Engineer: The target is an ABM domain-containing protein from Streptomyces, and the binder is a 115-residue nanobody.

The target sequence is MPILAYHHSPDWTQELYQATIDQVIPDPDNLPSGMIAHYAAPLEGGGWQVVDVWESAEHHDRFLRERVIPAAQELNAPPFETEMTELYNSLIA

The starting binder is QLQLVESGGGLVQAGGSMRLSCAASRNISLYEMGWHRQAPGKQRELVAKIDMDETDYADSVKGRFTISRDNTKNTVYLQMNSLKVEDTAVYYCAATDLWDDEEYWGQGTQVTVSS

The predicted pose of the binder on its target:
């Protein structure tokens, strides 16, 4: 079941996001297993947000657990919030 | 800040089945989730835990109980089959935050198995 995941934090910066993504997706032409799409942008007033689409919640959770948490801990990153729901529709130009 | 609310408990005859649910107030992808129980006059004991694909069970419930999770609904389940009078207890949902190992507990739900 494809899912939409929204990650956000008022305490993440562009620099922290970039350092993290460089570690966990070092080749942008070779996305993690099950990742369909990844979008990242700053939050108004400070902070960072990410919208991901995954083939399943399991693919998402495995990536976070196996790659993102270790990288974030090495970088002394603060935690972020996650919201997840089943994907209803997707239209891509 | 994570809140856990159990439901599904009640009275059941021995040999019967029951499913407990634990609703979390936010996404549980980065938590180890589990069920514990406390019978009258006894210490609280681990019943089952789930961490991604890995599950672990107390010997007394292996083959009868199944833990599962649905992260899109922020819910953990405990399917209890072949219930025994000895399974009578208050069942608690628990979560361990994988970022900092902080533990969160629900208020518990009573399960009573009658002969």
């Amino acid at each position: 079941m494809p899912i939409l995941a929204y990650h956000h934090s008022p305490d993440w910066t562009q620099e922290l996001y970039q350092a993290t993504i460089d570690q966990v997706i070092p080749d942008p032409d070779n996305l993690p297993s099950g990742m369909i799409a990844h979008y990242a942008a700053p939050l108004e007033g400070g902070g960072w947000q990410v919208v991901d689409v995954w083939e399943s919640a399991e693919h998402h959770d495995r990536f976070l657990r196996e790659r993102v948490i270790p990288a974030a801990q090495e970088l002394n990153a603060p935690p972020f919030e996650t919201e997840m729901t089943e994907l209803y529709n997707s239209l891509i130009a | 800040q994570l809140q856990l609310v159990e439901s599904g408990g009640g009275l059941v005859q021995a040999g019967g089945s029951m499913r407990l649910s634990c609703a979390a107030s936010r996404n549980i992808s980065l938590y180890e989730m589990g069920w514990h129980r406390q019978a009258p006059g006894k210490q609280r004991e681990l019943v089952a835990k789930i961490d991604m694909d890995e599950t672990d069970y107390a010997d007394s419930v292996k083959g009868r109980f199944t833990i599962s999770r649905d992260n899109t609904k922020n819910t953990v389940y405990l399917q209890m089959n072949s219930l025994k009078v000895e399974d009578t207890a208050v069942y608690y949902c628990a979560a361990t935050d994988l970022w900092d190992d902080e533990e969160y507990w629900g208020q518990g739900t009573q399960v009573t198995v009658s002969s």

Where do they meet?

Analyst: The site spans a target helix bearing Asp61, Arg62, Arg65 and Ile69, a loop with Pro78, Pro79 and Phe80, and the strand from Glu81 to Glu86. Numbering is sequential along each chain, without an antibody scheme. Every structure and every effect on binding here is a computational prediction, not a measurement.

Engineer: Each round starts from the best design so far, the incumbent. What does Asp51Val/Asp56Glu, in the binder's CDR2, do to binding?

Analyst: Predicted binding becomes weaker. Val51 still lies against target Arg65 but cannot form the aspartate's salt bridge, and binder Asp53 loses its bridge to target Arg62. Position 56 has no steady contact either way, so the lost bridges are a plausible cause, though neither change is isolated.

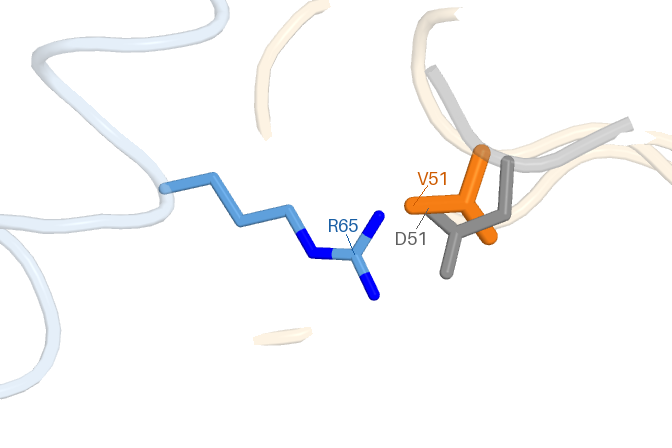
Asp51Val is shown with the old side chain in gray, the new one in orange and target Arg65 in blue. These views use one predicted model apiece and draw its polar contacts as dashes; some don't hold up in repeat predictions, and the text doesn't count them.

Engineer: How does Ser29Asn/Trp99Leu compare with the incumbent in affinity?

Analyst: It is predicted to fall far short. In the incumbent, CDR1's Ser29 hydrogen-bonds to target Asp61, while CDR3's Trp99 rests on target Ala72 and the proline-rich loop. The variant has no reliable placement, and either change could be responsible.

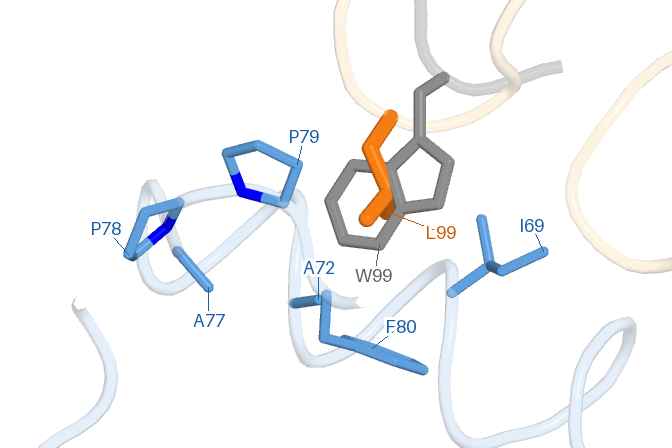
Trp99Leu is shown with target Ala72, Pro78, Pro79 and Phe80.

Engineer: Does Asp51Tyr make a better binder?

Analyst: No, a much worse one by prediction, with no dependable binding geometry. Tyrosine removes the charge that pairs with target Arg65, and its ring may be too bulky here.

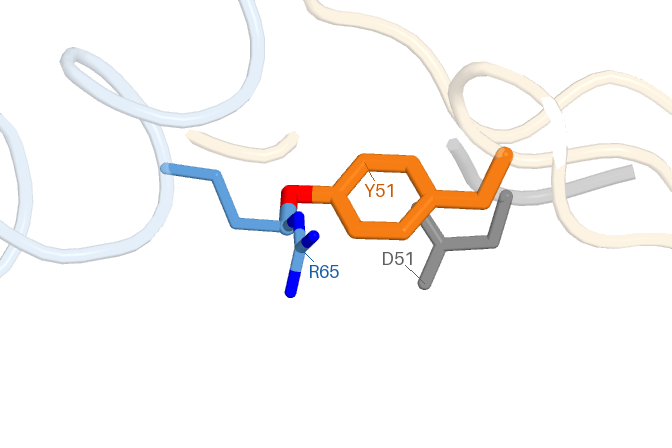
Asp51Tyr is shown beside target Arg65.

Engineer: Would Ser29Tyr bind more weakly or more strongly?

Analyst: Far more weakly, the prediction says. Its position on the target is uncertain, but a large ring probably cannot fit where serine reaches target Asp61.

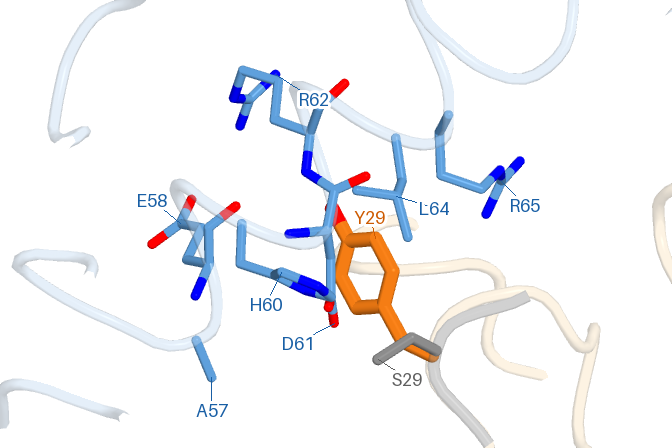
Ser29Tyr is laid onto the earlier design's pose, near target His60, Asp61, Leu64 and Arg65.

Engineer: Does Met52Val, in CDR2, strengthen the binder's hold?

Analyst: Yes, it strengthens predicted binding and carries forward. Valine keeps methionine's contacts with target Arg62 and Arg65 and adds Asp61. Binder Asp53 also no longer sits near the like-charged target Glu58. The shorter, branched side chain may let the loop settle more comfortably against the helix.

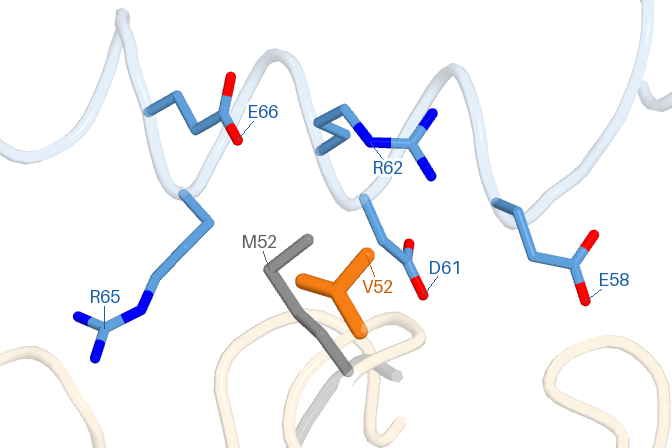
Met52Val is shown with target Glu58, Asp61, Arg62 and Arg65.

Engineer: Is Leu98Asp, in CDR3, an upgrade?

Analyst: No, a large predicted downgrade. Leucine leans on target Arg65, and although aspartate offers an opposite charge, no convincing complex emerges. The position may need nonpolar contact with the arginine's hydrocarbon stem.

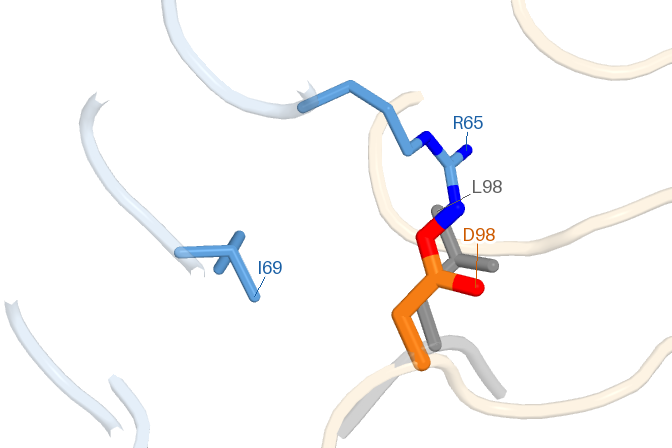
Leu98Asp is shown with target Arg65 and Ile69.

Engineer: What consequence does Ser29Asp have?

Analyst: Computed binding becomes much weaker, and the new contacts cannot be assigned. Serine's partner is target Asp61, so repulsion between the carboxylates may add to the cost of a larger side chain.

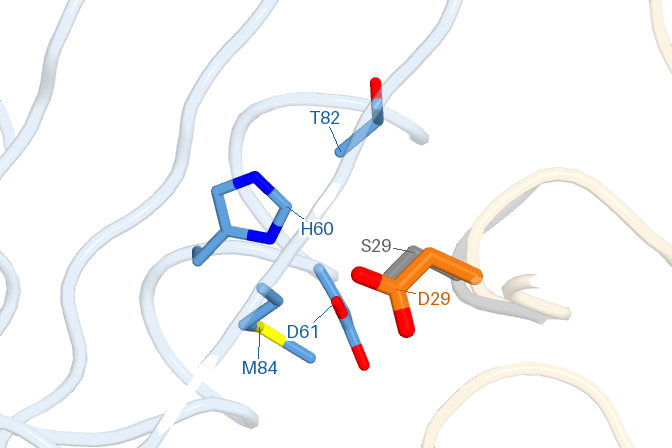
Ser29Asp is shown with target His60, Asp61, Thr82 and Met84.

Engineer: How does Leu98Thr measure up to the incumbent?

Analyst: It falls short in predicted affinity. Threonine still touches target Arg65, but binder Asp51 and Val52 stop packing against that residue. Binder Trp99 gains contact and a backbone hydrogen bond with target Gln73, apparently too little to compensate. Leucine may help hold the arginine against CDR2.

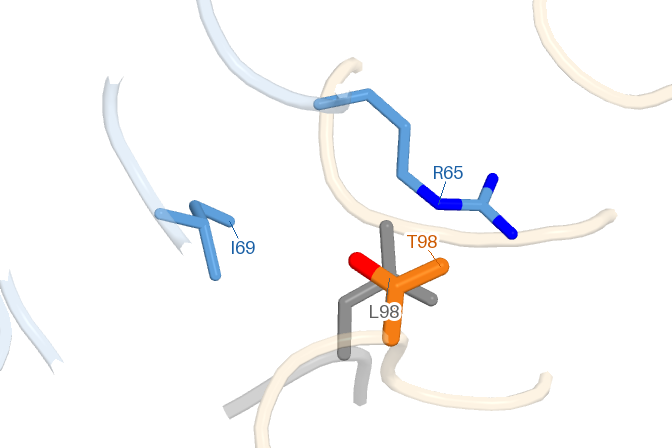
Leu98Thr is shown with target Arg65 and Ile69.

Engineer: Does Leu30Arg, in CDR1, improve the binder?

Analyst: Yes, it is predicted to, and it joins the incumbent. Leucine's nonpolar contacts with target Leu64, Ile69 and Phe80 give way to an arginine that lies on Pro79 and hydrogen-bonds to the Phe80 backbone. Binder Trp99 also gains contact with target Ile69 and a hydrogen bond to the Ala77 backbone. Arginine's reach and polar tip seem to suit the exposed backbone of this loop.

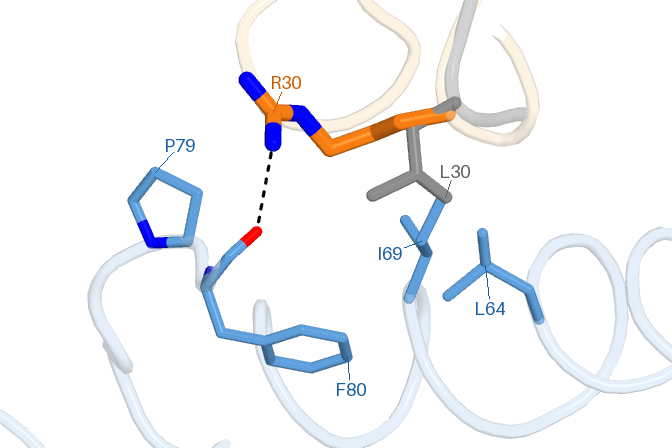
Leu30Arg is shown with target Leu64, Ile69, Pro79 and Phe80.

Engineer: Would Asp51Ile/Asp100Thr bind more weakly than the incumbent, or more strongly?

Analyst: More strongly, by prediction, so both changes carry forward. Ile51 gives up the salt bridge to target Arg65 but stays against it. In CDR3, Thr100 meets target Pro79, where aspartate had no steady contact. That salt bridge is evidently dispensable in this setting, but neither change can take the credit alone.

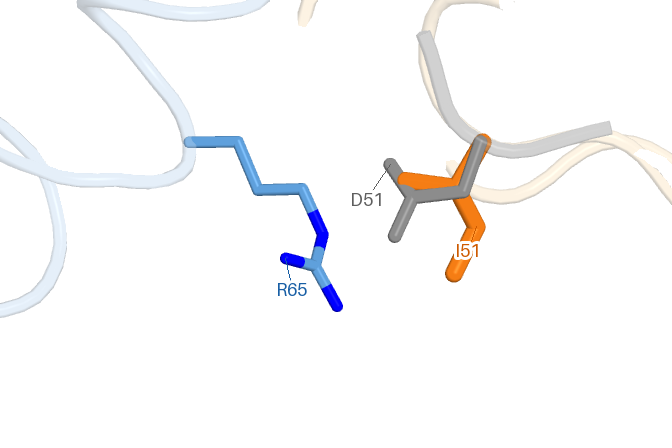
Asp51Ile is shown beside target Arg65.

Engineer: Does Ser29Thr tighten the binder's grip?

Analyst: No, modelled binding gets much weaker. Threonine keeps the hydrogen bond to target Asp61 and presses against His60, Asp61 and Leu64, while binder Glu54 gains a salt bridge to target Arg65. These contacts do not explain the drop, though the extra methyl group may crowd a tight spot.

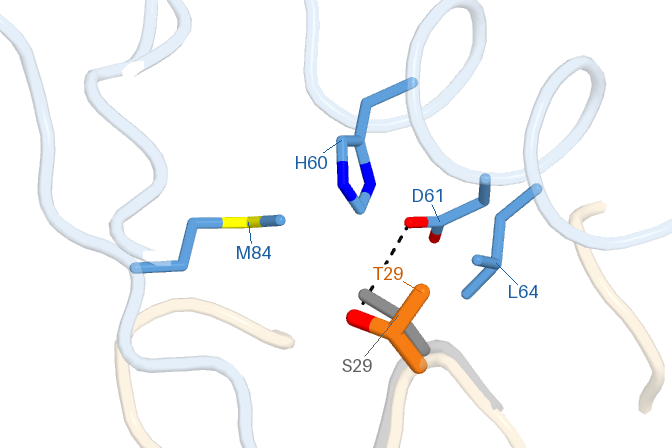
Ser29Thr is shown with target His60, Asp61, Leu64 and Met84.

Engineer: Is Ser29Tyr/Trp99Tyr an upgrade?

Analyst: No, a steep predicted downgrade, with no trustworthy docked arrangement. It replaces both the serine bonded to target Asp61 and the tryptophan spread across the target loop. Ser29Tyr fares badly alone in an earlier round, so this says little about tyrosine at 99.

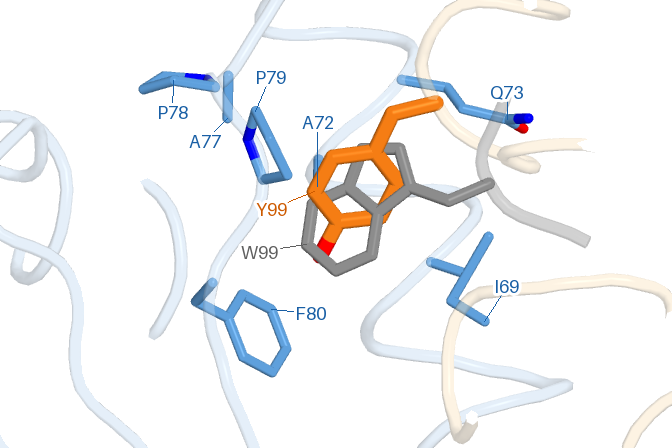
Trp99Tyr is shown with target Ile69, Ala72, Gln73, Pro79 and Phe80.

Engineer: What does Trp99Phe do to binding?

Analyst: Predicted binding becomes weaker. Phenylalanine retains target Ile69, Ala72, Pro79 and Phe80, plus the backbone hydrogen bond to Gln73. It loses target Trp12, Ala77 and Pro78, and has no ring NH to donate to the Ala77 backbone. Binder Arg30 and Thr100 also come off target Pro79. An aromatic ring alone seems to do only part of the job.

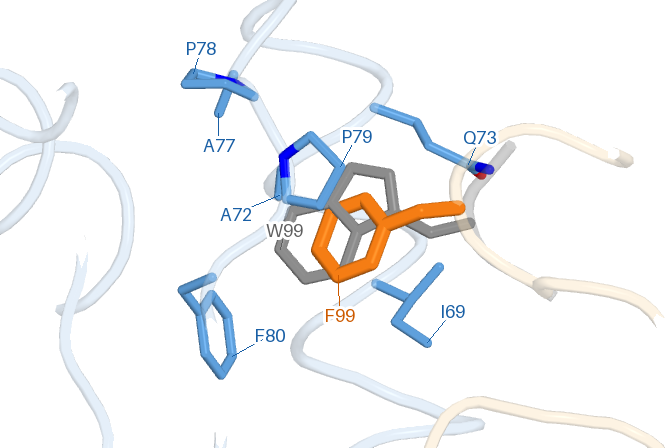
Trp99Phe is shown with target Ile69, Ala72, Ala77, Pro78, Pro79 and Phe80.

Engineer: How does Asn27Ile, in CDR1, compare with the incumbent?

Analyst: Its computed affinity falls short. Both side chains touch target Thr82. Binder Thr72 loses contact with target Thr85, while binder Glu54 gains a bridge to target Arg65. The binder may shift along the strand, but the contacts give no clear cause.

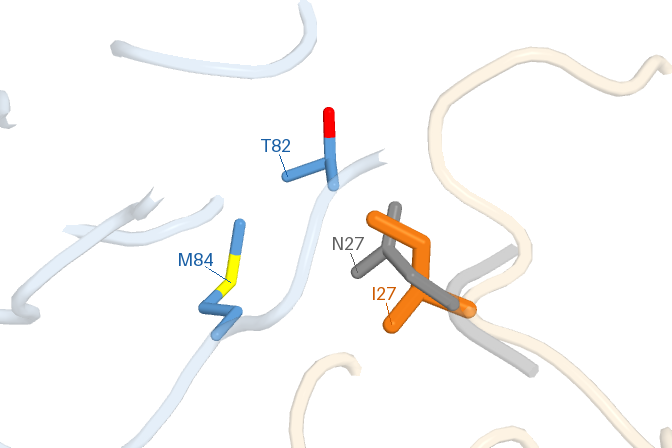
Asn27Ile is shown with target Thr82 and Met84.

Engineer: Does Arg26Lys, next door, make a better binder?

Analyst: No, it is predicted to be about the same, and the incumbent stays. Lysine preserves the salt bridge to target Glu81, suggesting that the positive charge matters more than its shape.

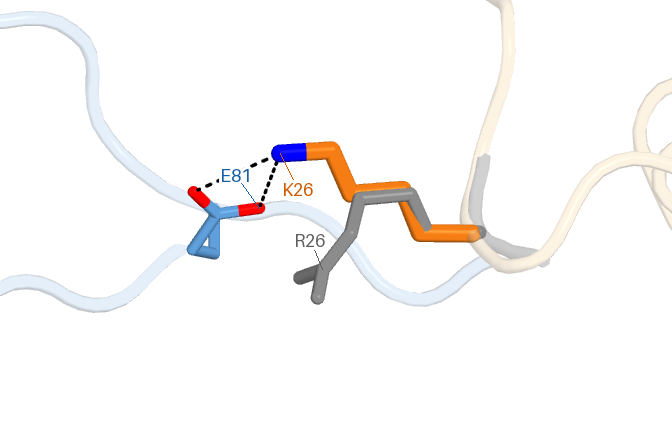
Arg26Lys is shown beside target Glu81.

Engineer: Would Arg30Leu bind more weakly or more strongly?

Analyst: Much more weakly, according to the prediction. Leucine returns to target Leu64 and Ile69, giving up Pro79 and the Phe80 backbone bond. Binder Leu98 loses its backbone bond to target Gln73, and binder Trp99 loses target Trp12 and its bond to Ala77, although binder Glu54 gains a bridge to target Arg65. Arg30 thus appears to help seat CDR3 as well as making its own contacts.

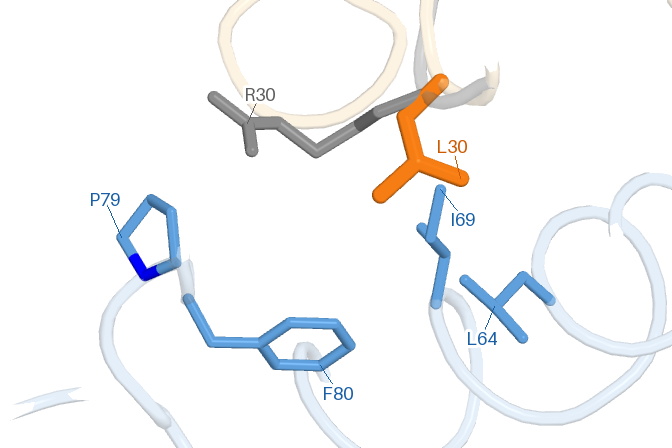
Arg30Leu is shown with target Leu64, Ile69, Pro79 and Phe80.

Engineer: Does Asp53Glu/Trp99Lys strengthen the hold?

Analyst: No, expected binding gets far weaker, and the binder cannot be placed with confidence. In the incumbent, Asp53 pairs with target Arg62, and Trp99 covers a largely nonpolar patch. A flexible, charged lysine probably suits that patch poorly, but the changes are not separated.

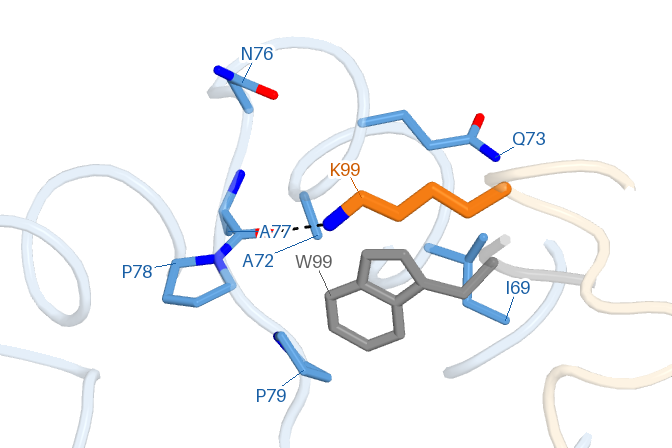
Trp99Lys is shown with target Ile69, Ala72, Gln73, Ala77 and Pro79.

Engineer: Is Trp99Val an upgrade?

Analyst: No, a large predicted downgrade. Of tryptophan's target partners, valine keeps only Ile69. Binder Leu98 now reaches that residue too, but binder Arg30 and Thr100 lose target Pro79. Valine seems too small to span the patch, consistent with the milder loss for phenylalanine.

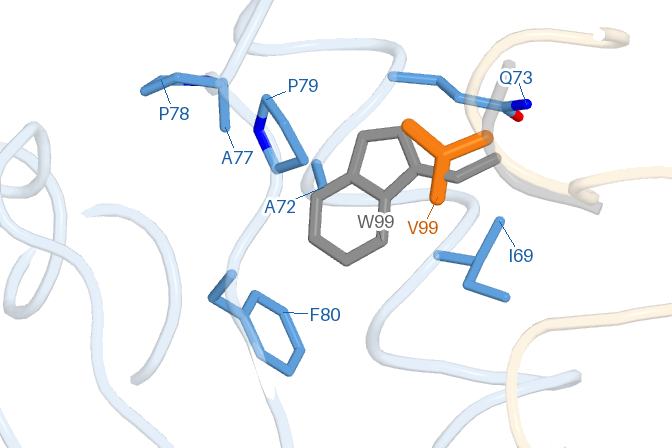
Trp99Val is shown with target Ile69, Ala72, Pro78, Pro79 and Phe80.

Engineer: Which design comes out best overall?

Analyst: The one carrying Leu30Arg/Asp51Ile/Met52Val/Asp100Thr. It is predicted to bind far better than the start, and its interface is modelled with confidence.

Its sequence is QLQLVESGGGLVQAGGSMRLSCAASRNISRYEMGWHRQAPGKQRELVAKIIVDETDYADSVKGRFTISRDNTKNTVYLQMNSLKVEDTAVYYCAATDLWTDEEYWGQGTQVTVSS

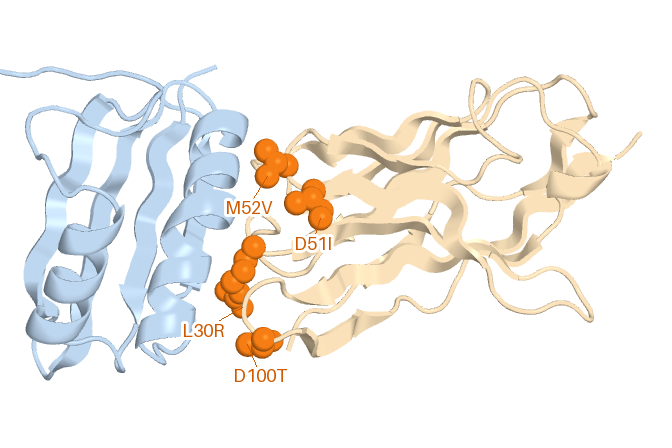
The final complex shows the target in pale blue and the binder in pale orange, with side chains that differ from the start as orange spheres.

Engineer: What does this target want from a binder?

Analyst: The predictions favor tryptophan at binder position 99, where a broad ring covers the target patch around Ile69, Ala72 and the prolines and donates a hydrogen bond to the Ala77 backbone. They favor arginine at 30, bonded to the target's Phe80 backbone, and a small serine at 29, bonded to target Asp61.

Around target Arg65, they favor medium-sized nonpolar binder residues: valine at 52 and leucine at 98. Isoleucine at 51 is supported only together with threonine at 100, which touches target Pro79. Along the strand, asparagine at binder position 27 is preferred to isoleucine, and either arginine or lysine at 26 can pair with target Glu81. The best design also pairs binder Asp53 with target Arg62, and its framework residues Arg69 and Asn71 engage target Asp61 while its Thr72 lies on the strand, but no round isolates their worth.

The predictions argue against enlarging binder residue 29, even by a methyl group, shrinking 99, returning 30 to leucine, putting aspartate or threonine at 98, or placing tyrosine at 51.